# Designing a minibinder against the small subunit of acetolactate synthase

A histidine sits in the loop leading into a helix of our target, the small subunit of bacterial acetolactate synthase. That helix and the edge of a neighbouring strand form the site for a 70-residue minibinder.

Target sequence: MSNFNSYYNTETIRQVISVVVLNEHNVLSRIVGLFSARGYNIDSLTVAPMAESQYSRMTIVTTGDKRVIDQIVKQLNKLIPVLKVNEHKDVIEKDTVLMKFSIENDLSDIDVIARAYHGSIQNVTNEAIIVSATDSSDRIMNFIKVMEKFNPLEVVRSGIVAMER

Starting binder: SDEEDEEALRELREISREYQQAIYNNDDPAEQMRILQEHMEWLDDFLAEHESIPMPVSIHVTLDPKRFRQ

Predicted complex (target, then binder):
Amino acid sequence: MSNFNSYYNTETIRQVISVVVLNEHNVLSRIVGLFSARGYNIDSLTVAPMAESQYSRMTIVTTGDKRVIDQIVKQLNKLIPVLKVNEHKDVIEKDTVLMKFSIENDLSDIDVIARAYHGSIQNVTNEAIIVSATDSSDRIMNFIKVMEKFNPLEVVRSGIVAMER
Amino acid sequence: SDEEDEEALRELREISREYQQAIYNNDDPAEQMRILQEHMEWLDDFLAEHESIPMPVSIHVTLDPKRFRQ
């Protein structure tokens, strides 16, 4: 070790975790409970039932202290209905947002920002402007934040899809 | 049957939307996690009782702390 400060260094990380579970009572809820018991939020959660099987895949995105996240992963591996836990290191992830704005907004201002976030205007009527953007979760969060000044009428997010390289 | 599968999928989507809306309408992170835990309890029971659900089906929940005030 280069210095002893690394023993006390707590690092906030963003971790994508996938869990394959048997479809049993109180399994997914116990998994969520491991996060909530430590005061941790889940940024994004996806559950996909597996066709013609009694398994589901749960994909969790969380942000927090690496040491606590490592403890949660260890606890996940101890749950009997949990068949597999993967901590993804190198993922491609995408999130899609649709935002609706009043037509009273400046269309060119919205268009410039949407293009900066790999998005575009999808629809314009005499009442509303609808934009979409697809990018990493962090960039979509920033996109929504920047667009707040236009007083969006509606925001709908798809949730995060992730695939390891 | 195909009709029973379609009704199950409709229920799954409707209940999931209700839970997501409840999370969206709440600014307290601890309460958001409590609602998510209730959602997962419902889903646990649903999946345990339905051995064969047609794919593709996915349930997406985002607990993004950024909320738009209307």

All structures and changes in binding here are predictions, not measurements.

The binder lays its second helix across the target's helix, with its Asp44 beside target His25. Binder Ile59, Val61 and Leu63 pair through their backbones with the target's strand. Each round makes two substitutions in the binder, always starting from the best design so far.

## Round 1: glutamine 37 to phenylalanine, lysine 66 to glutamate

Gln37 hydrogen bonds to the backbone of target Ser29, while Lys66 lies near the like-charged target Lys145. The pair appears to impair predicted binding. Phe37 rests on target Ser29, Val32 and Gly33, and Glu66 finds no lasting partner. The binder shifts, pulling its Leu36 and Leu43 off target Leu45 and Val47, so the ring may be too bulky here.

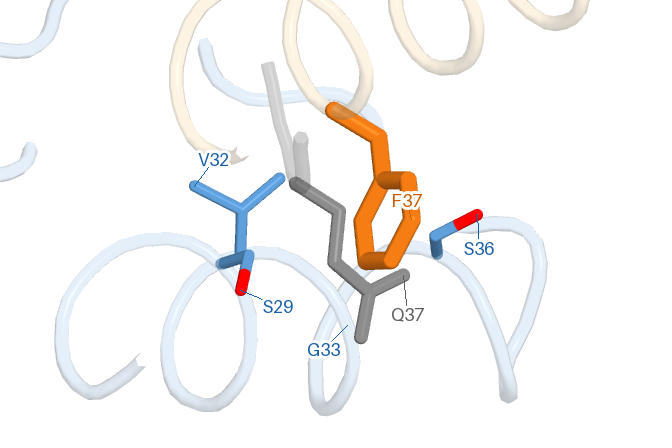
Glutamine 37 to phenylalanine beside target Ser29, Val32, Gly33 and Ser36, with the old side chain gray, the new one orange and target residues blue. Each close-up shows one of several predicted models, with close polar atoms joined by dashes; a bond that most other predictions lack is treated as absent in the text.

## Round 2: glutamate 49 to aspartate, glutamate 51 to aspartate

Glu49 has no stable contact, and Glu51 grazes target Ser53. The variant is predicted to bind about as strongly as the best design so far and is not kept. Asp49 brushes target His25 and Asp51 target Gln54. Shortening these peripheral side chains preserves their charge and probably changes little else.

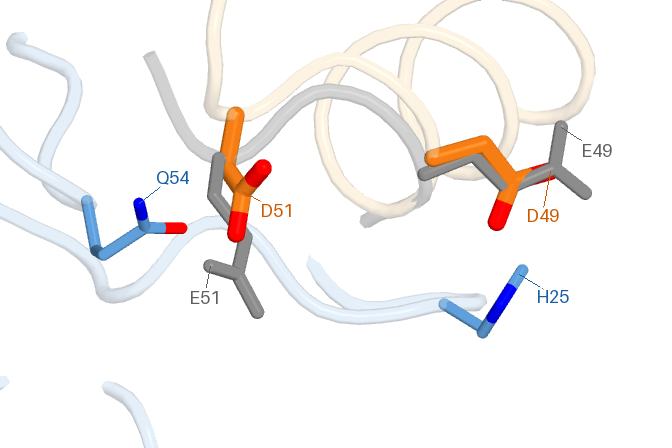
Both glutamate to aspartate substitutions, with target His25 and Gln54.

## Round 3: proline 29 to valine, leucine 47 to phenylalanine

Pro29 skims target Asn41, and Leu47 sits against target Asn23 and Pro49. In the model, this variant performs worse than the best design so far. Val29 settles on target Asn41, but Phe47 holds no contact, and binder Leu36 and Leu43 again leave the target's strand. The ring may not fit where leucine does.

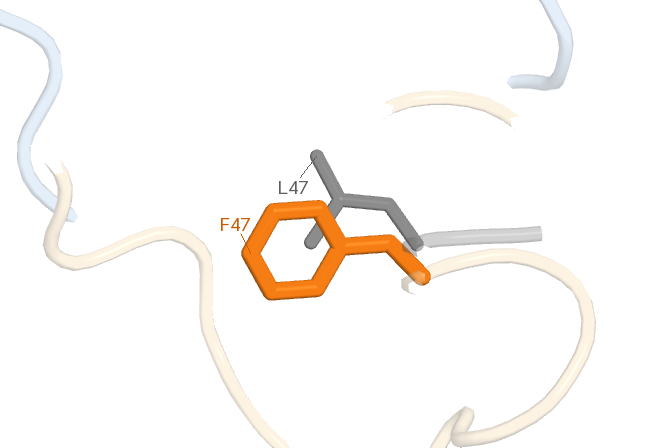
Leucine 47 to phenylalanine.

## Round 4: leucine 36 to phenylalanine, alanine 48 to serine

Leu36 nestles among target Val32, Ile42 and Leu45, and Ala48 touches target His25. These substitutions appear to weaken predicted binding. Both new residues keep the same partners, but the binder moves and its Met40 loses target Ser29 and Leu45. New polar contacts around target Glu154 do not compensate. Perhaps the larger ring props the helices apart.

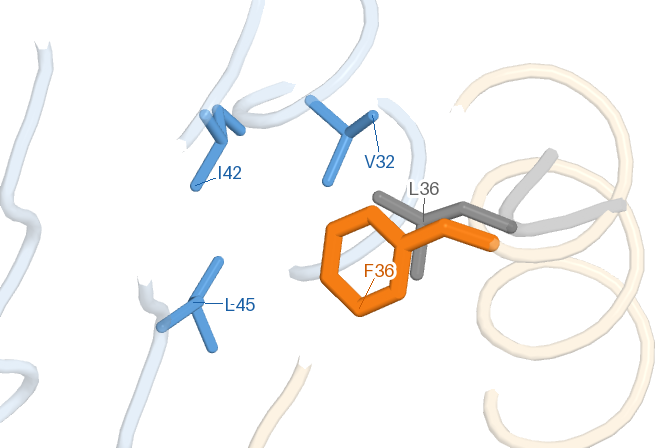
Leucine 36 to phenylalanine among target Val32, Ile42 and Leu45.

## Round 5: methionine 40 to arginine, arginine 67 to tyrosine

Met40 lies against target Leu28, Ser29, Val32 and Leu45, whereas Arg67 only grazes target Glu148. Predicted binding is far weaker than for the best design so far, with no reliable placement of the binder. Putting a charge into that largely hydrophobic patch is the likelier cause, though the substitutions are not tested separately.

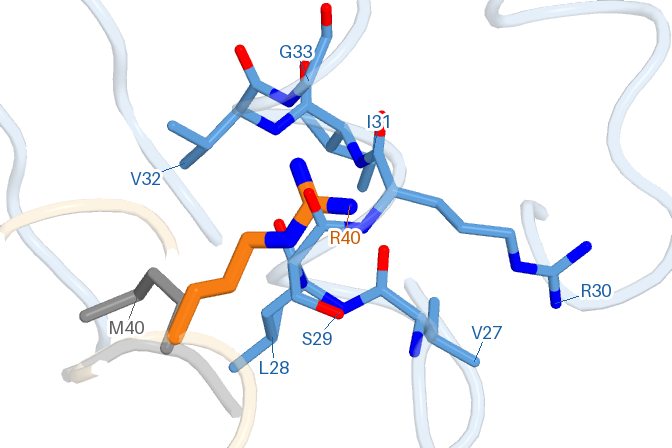
Methionine 40 to arginine, overlaid on the target helix from Val27 to Gly33.

## Round 6: methionine 55 to phenylalanine, threonine 62 to glutamine

Met55 lightly touches target Pro49, and Thr62 leans on target Arg157. The variant fares worse in the prediction. Gln62 keeps its partner, while Phe55 reaches target Asn23. The binder shifts, giving up contacts with target His25, Leu45 and Val47, so the ring's new contact may come at the expense of central packing.

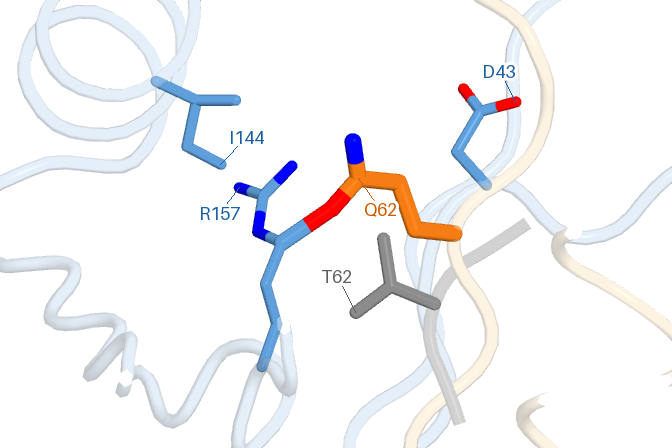
Threonine 62 to glutamine near target Asp43, Ile144 and Arg157.

## Round 7: glutamate 51 to phenylalanine, glutamine 70 to aspartate

Glu51 just reaches target Ser53, and the terminal Gln70 has no regular partner. The pair appears to impair modelled binding severely, leaving no trustworthy complex. An aromatic ring may suit these polar surroundings poorly, but such faint starting contacts do not explain so large a loss.

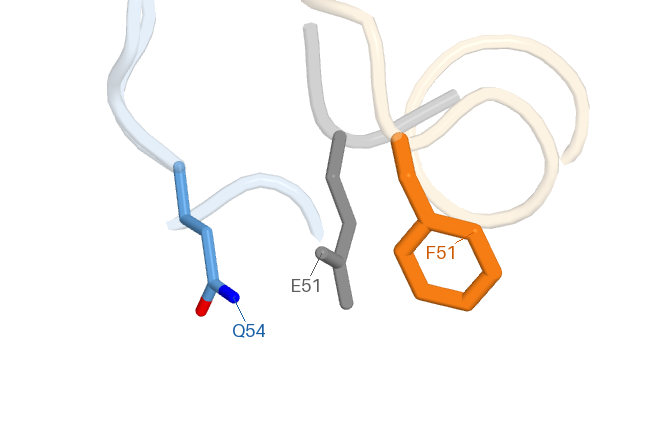
Glutamate 51 to phenylalanine, overlaid beside target Gln54.

## Round 8: methionine 55 to isoleucine, leucine 63 to phenylalanine

Met55 skims target Pro49, and Leu63 makes a backbone hydrogen bond with target Asp43. The variant is expected to bind less strongly than the best design so far. Ile55 sits more fully on target Pro49, but Phe63 loses the backbone bond and only brushes target Arg157. Binder His60 also loses its bond to target Thr46, suggesting that the strand pairing has loosened.

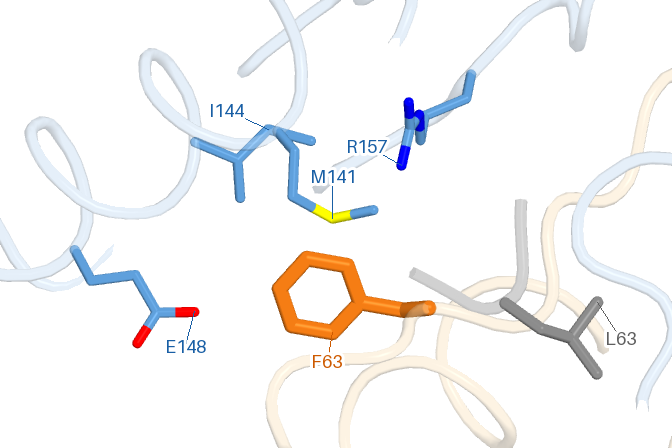
Leucine 63 to phenylalanine near target Met141, Ile144, Glu148 and Arg157.

## Round 9: glutamine 37 to serine, phenylalanine 68 to tryptophan

Gln37 bonds to the backbone of target Ser29, and Phe68 rests on target Val155. This variant performs worse in the model. Ser37 scarcely reaches target Ser29 and Val32, Trp68 moves to target Ile144, and the bond from binder His60 to target Thr46 goes again. Serine is probably too short to bridge the helices.

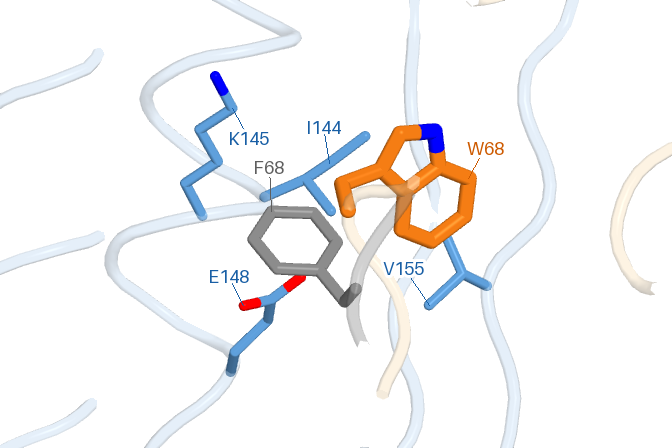
Phenylalanine 68 to tryptophan near target Ile144, Lys145, Glu148 and Val155.

## Round 10: glutamine 37 to glutamate, glutamate 51 to arginine

Gln37 again starts with its bond to the target Ser29 backbone, and Glu51 with its slight touch on target Ser53. The pair appears to improve predicted binding, and this becomes the best design so far. Glu37 lies against target Ser29 and Val32 and hydrogen bonds to target Ser36. Arg51 bonds to target Gln54 and the backbone of target Asn23. Glutamate retains glutamine's reach and is a good acceptor for a hydroxyl, while arginine is a long donor able to span a gap. Either or both could account for the gain.

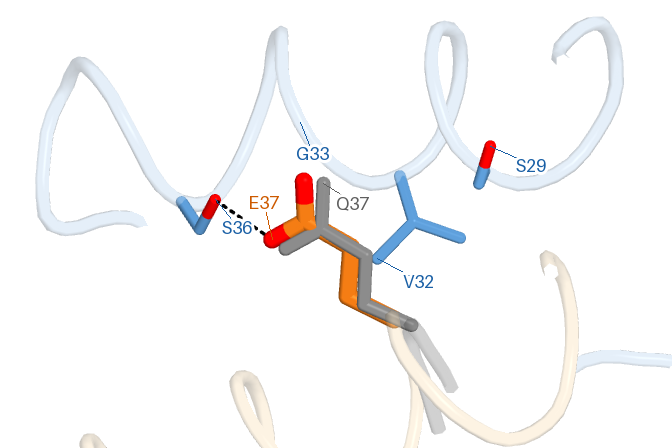
Glutamine 37 to glutamate beside target Ser29, Val32, Gly33 and Ser36.

## Round 11: glutamate 37 to arginine, leucine 47 to phenylalanine

Glu37 now bonds to target Ser36, and Leu47 contacts target Asn23 and Pro49. The variant is predicted to bind much less strongly than the best design so far. Arg37 lies on target Val32 and Gly33 without that bond, and Phe47 again finds no partner. The binder slides, its helix losing contacts with target Leu45 and Val47, plausibly because both replacements are too large.

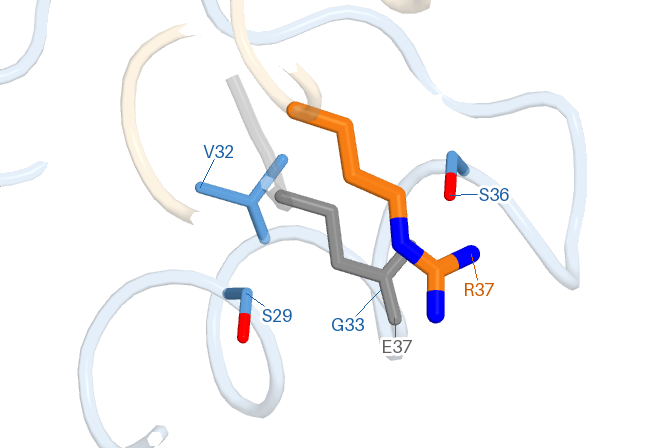
Glutamate 37 to arginine beside target Ser29, Val32, Gly33 and Ser36.

## Round 12: aspartate 45 to leucine, arginine 67 to serine

Asp45 touches and hydrogen bonds to target His25, while Arg67 brushes target Ile144 and Glu148. The variant performs far worse computationally and cannot be placed with confidence. Leucine cannot make the bond to the histidine, which may explain this. However, both variants lacking Arg67 fare badly, so that residue may matter too.

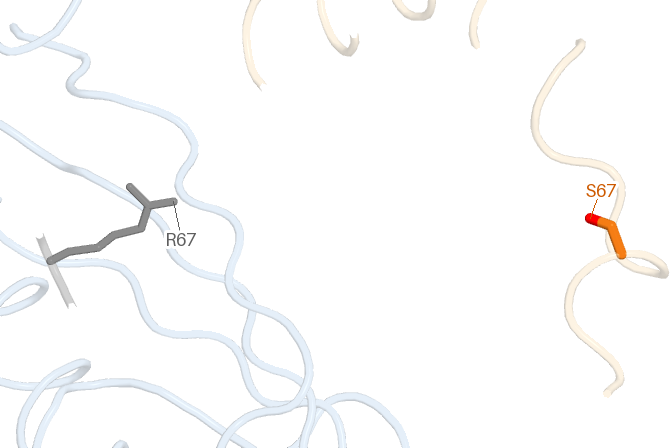
Arginine 67 to serine, shown as an overlay.

## Round 13: leucine 36 to serine, leucine 47 to isoleucine

Leu36 covers target Val32, Ile42 and Leu45, and Leu47 meets target Asn23 and Pro49. These substitutions appear to reduce predicted binding sharply, and no credible arrangement emerges. A small polar serine would leave the hydrophobic patch poorly covered, although the isoleucine may contribute as well.

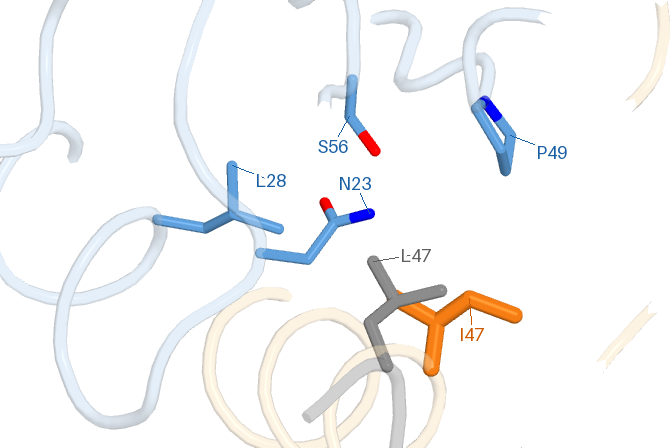
Leucine 47 to isoleucine, overlaid near target Asn23, Leu28, Pro49 and Ser56.

## Round 14: leucine 47 to isoleucine, leucine 63 to isoleucine

Leu47 rests on target Asn23 and Pro49, and Leu63 pairs with the backbone of target Asp43. Computed binding is far weaker than for the best design so far, with the binder's position unresolved. Only side-chain branching has changed, so shape seems to matter beyond hydrophobicity at one or both positions.

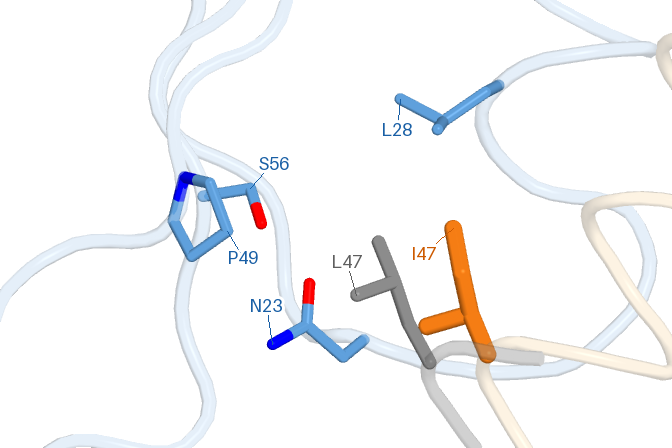
Leucine 47 to isoleucine, overlaid with target Asn23, Leu28, Pro49 and Ser56 around it.

## Round 15: leucine 43 to alanine, aspartate 64 to glutamate

Leu43 contacts target Leu28 and Val47, while Asp64 now only grazes target Met141 and Arg157. The variant does far worse in the model, which yields no dependable complex. Alanine would leave a gap where leucine links the target's helix and strand, a likelier cause than the lengthened acid.

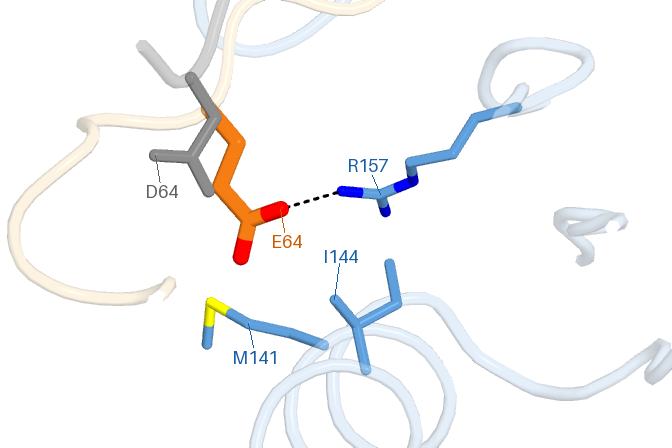
Aspartate 64 to glutamate near target Met141, Ile144 and Arg157.

## Round 16: aspartate 44 to leucine, leucine 47 to lysine

Asp44 hydrogen bonds to the target backbone from Asn26 through Ser29, and to the target Ser29 side chain. Leu47 sits against target Asn23 and Pro49. The pair appears to damage predicted binding badly, with no convincing fit. The aspartate probably caps the target's helix by accepting bonds from exposed backbone amides, which leucine cannot do. Lysine also brings charge to a position where every replacement has accompanied a loss.

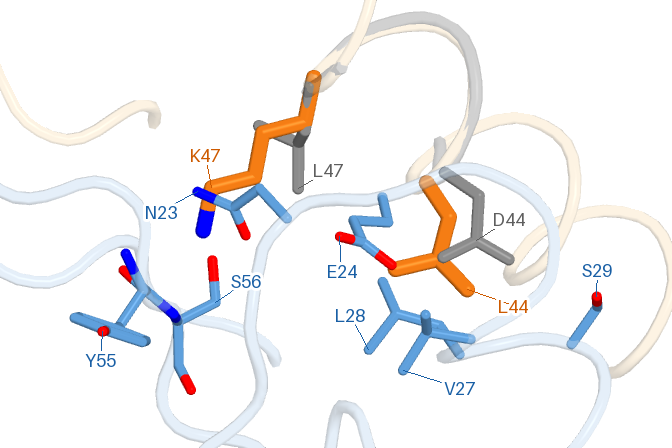
Aspartate 44 to leucine and leucine 47 to lysine, overlaid near target Asn23, Val27, Leu28 and Ser29.

## Round 17: alanine 48 to valine, methionine 55 to isoleucine

In the current design, Ala48 touches target Glu24 and His25, and Met55 rests on target Pro49. The variant is predicted to bind more strongly and becomes the best design so far. Val48 and Ile55 keep those partners, while binder Arg51 trades target Gln54 for a backbone bond with target Ser53. The branched side chains may fit more snugly, though the contacts alone do not show why. Ile55 also appears in the weaker variant of round 8, so neither substitution earns sole credit.

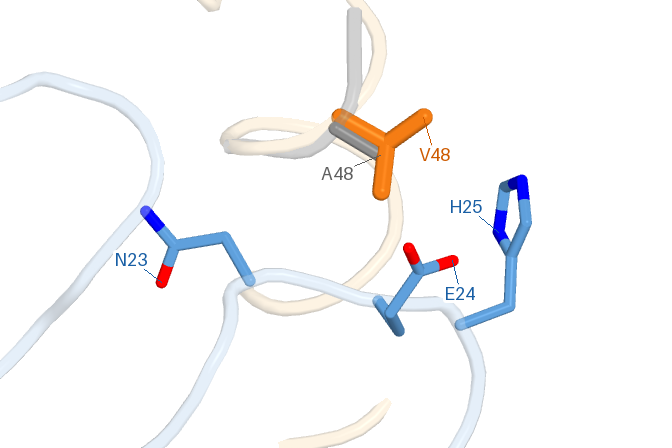
Alanine 48 to valine beside target Asn23, Glu24 and His25.

## Round 18: histidine 50 to tyrosine, valine 57 to glutamate

His50 makes no persistent contact, and Val57 just touches target Pro49. The variant performs far worse in the prediction, and its placement is uncertain. The contacts do not explain this, although a charge at position 57 might disturb the loop leading into the binder's strand.

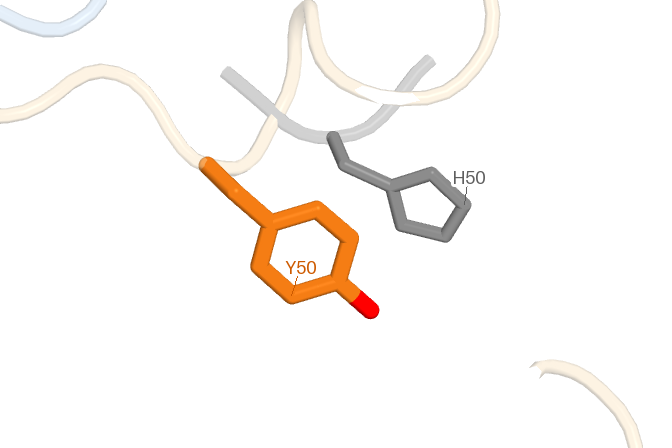
Histidine 50 to tyrosine, shown as an overlay.

## Round 19: arginine 51 to glycine, serine 58 to threonine

Arg51 bonds to target Asn23 and Ser53, and Ser58 lies against target Ala48. The pair appears to impair predicted binding greatly, giving no reliable bound structure. Glycine removes the side chain that reaches the target and may make the loop too flexible, while threonine could crowd the start of the strand.

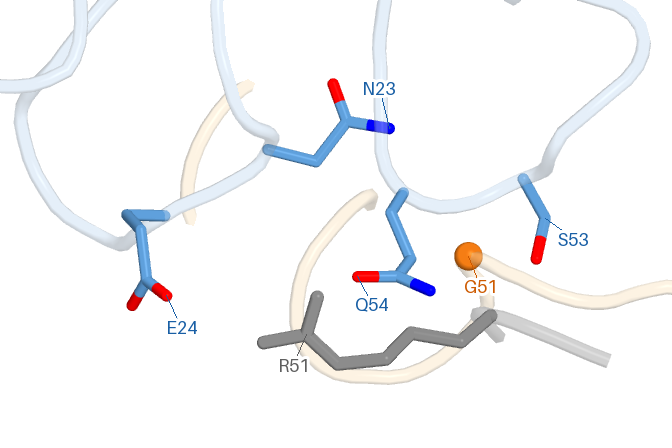
Arginine 51 to glycine, overlaid near target Asn23, Glu24, Ser53 and Gln54.

## The final design

The best design overall comes from round 17: SDEEDEEALRELREISREYQQAIYNNDDPAEQMRILEEHMEWLDDFLVEHRSIPIPVSIHVTLDPKRFRQ

It carries glutamine 37 to glutamate, alanine 48 to valine, glutamate 51 to arginine and methionine 55 to isoleucine. Its interface is modelled with confidence, and it is predicted to bind far better than the starting binder.

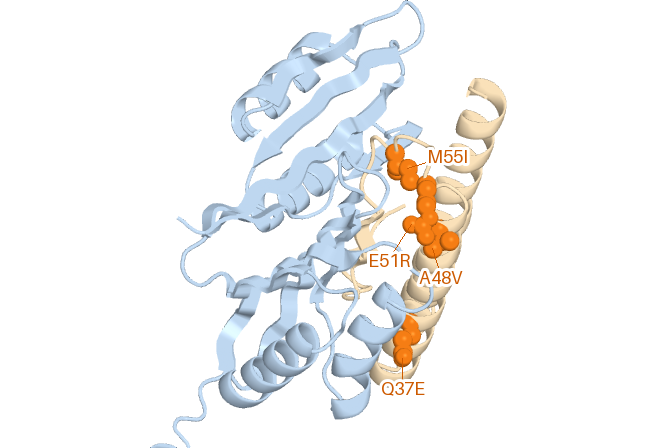
The final complex, with the target pale blue, the binder pale orange and the substituted side chains as orange spheres.

## What this target wants

The predictions favor a hydrophobic helix face, made of binder Met33, Leu36, Met40 and Leu43, against the patch around target Leu28, Val32, Ile42, Leu45 and Val47. They favor leucine at binder position 47, Asp44 at the start of the target's helix, and Asp45 beside target His25. Binder Ile59, Val61 and Leu63 extend the target's sheet, with binder His60 bonding to target Thr46.

The modelled gains come around this core, from glutamate at 37 together with arginine at 51, and from valine at 48 together with isoleucine at 55.

The predictions argue against new aromatic rings at the interface, shortened or charged side chains on the hydrophobic face, and nonpolar replacements for Asp44 or Asp45. Even lightly contacting loop residues deserve caution. Because the substitutions all come in pairs, each single-position preference remains an inference.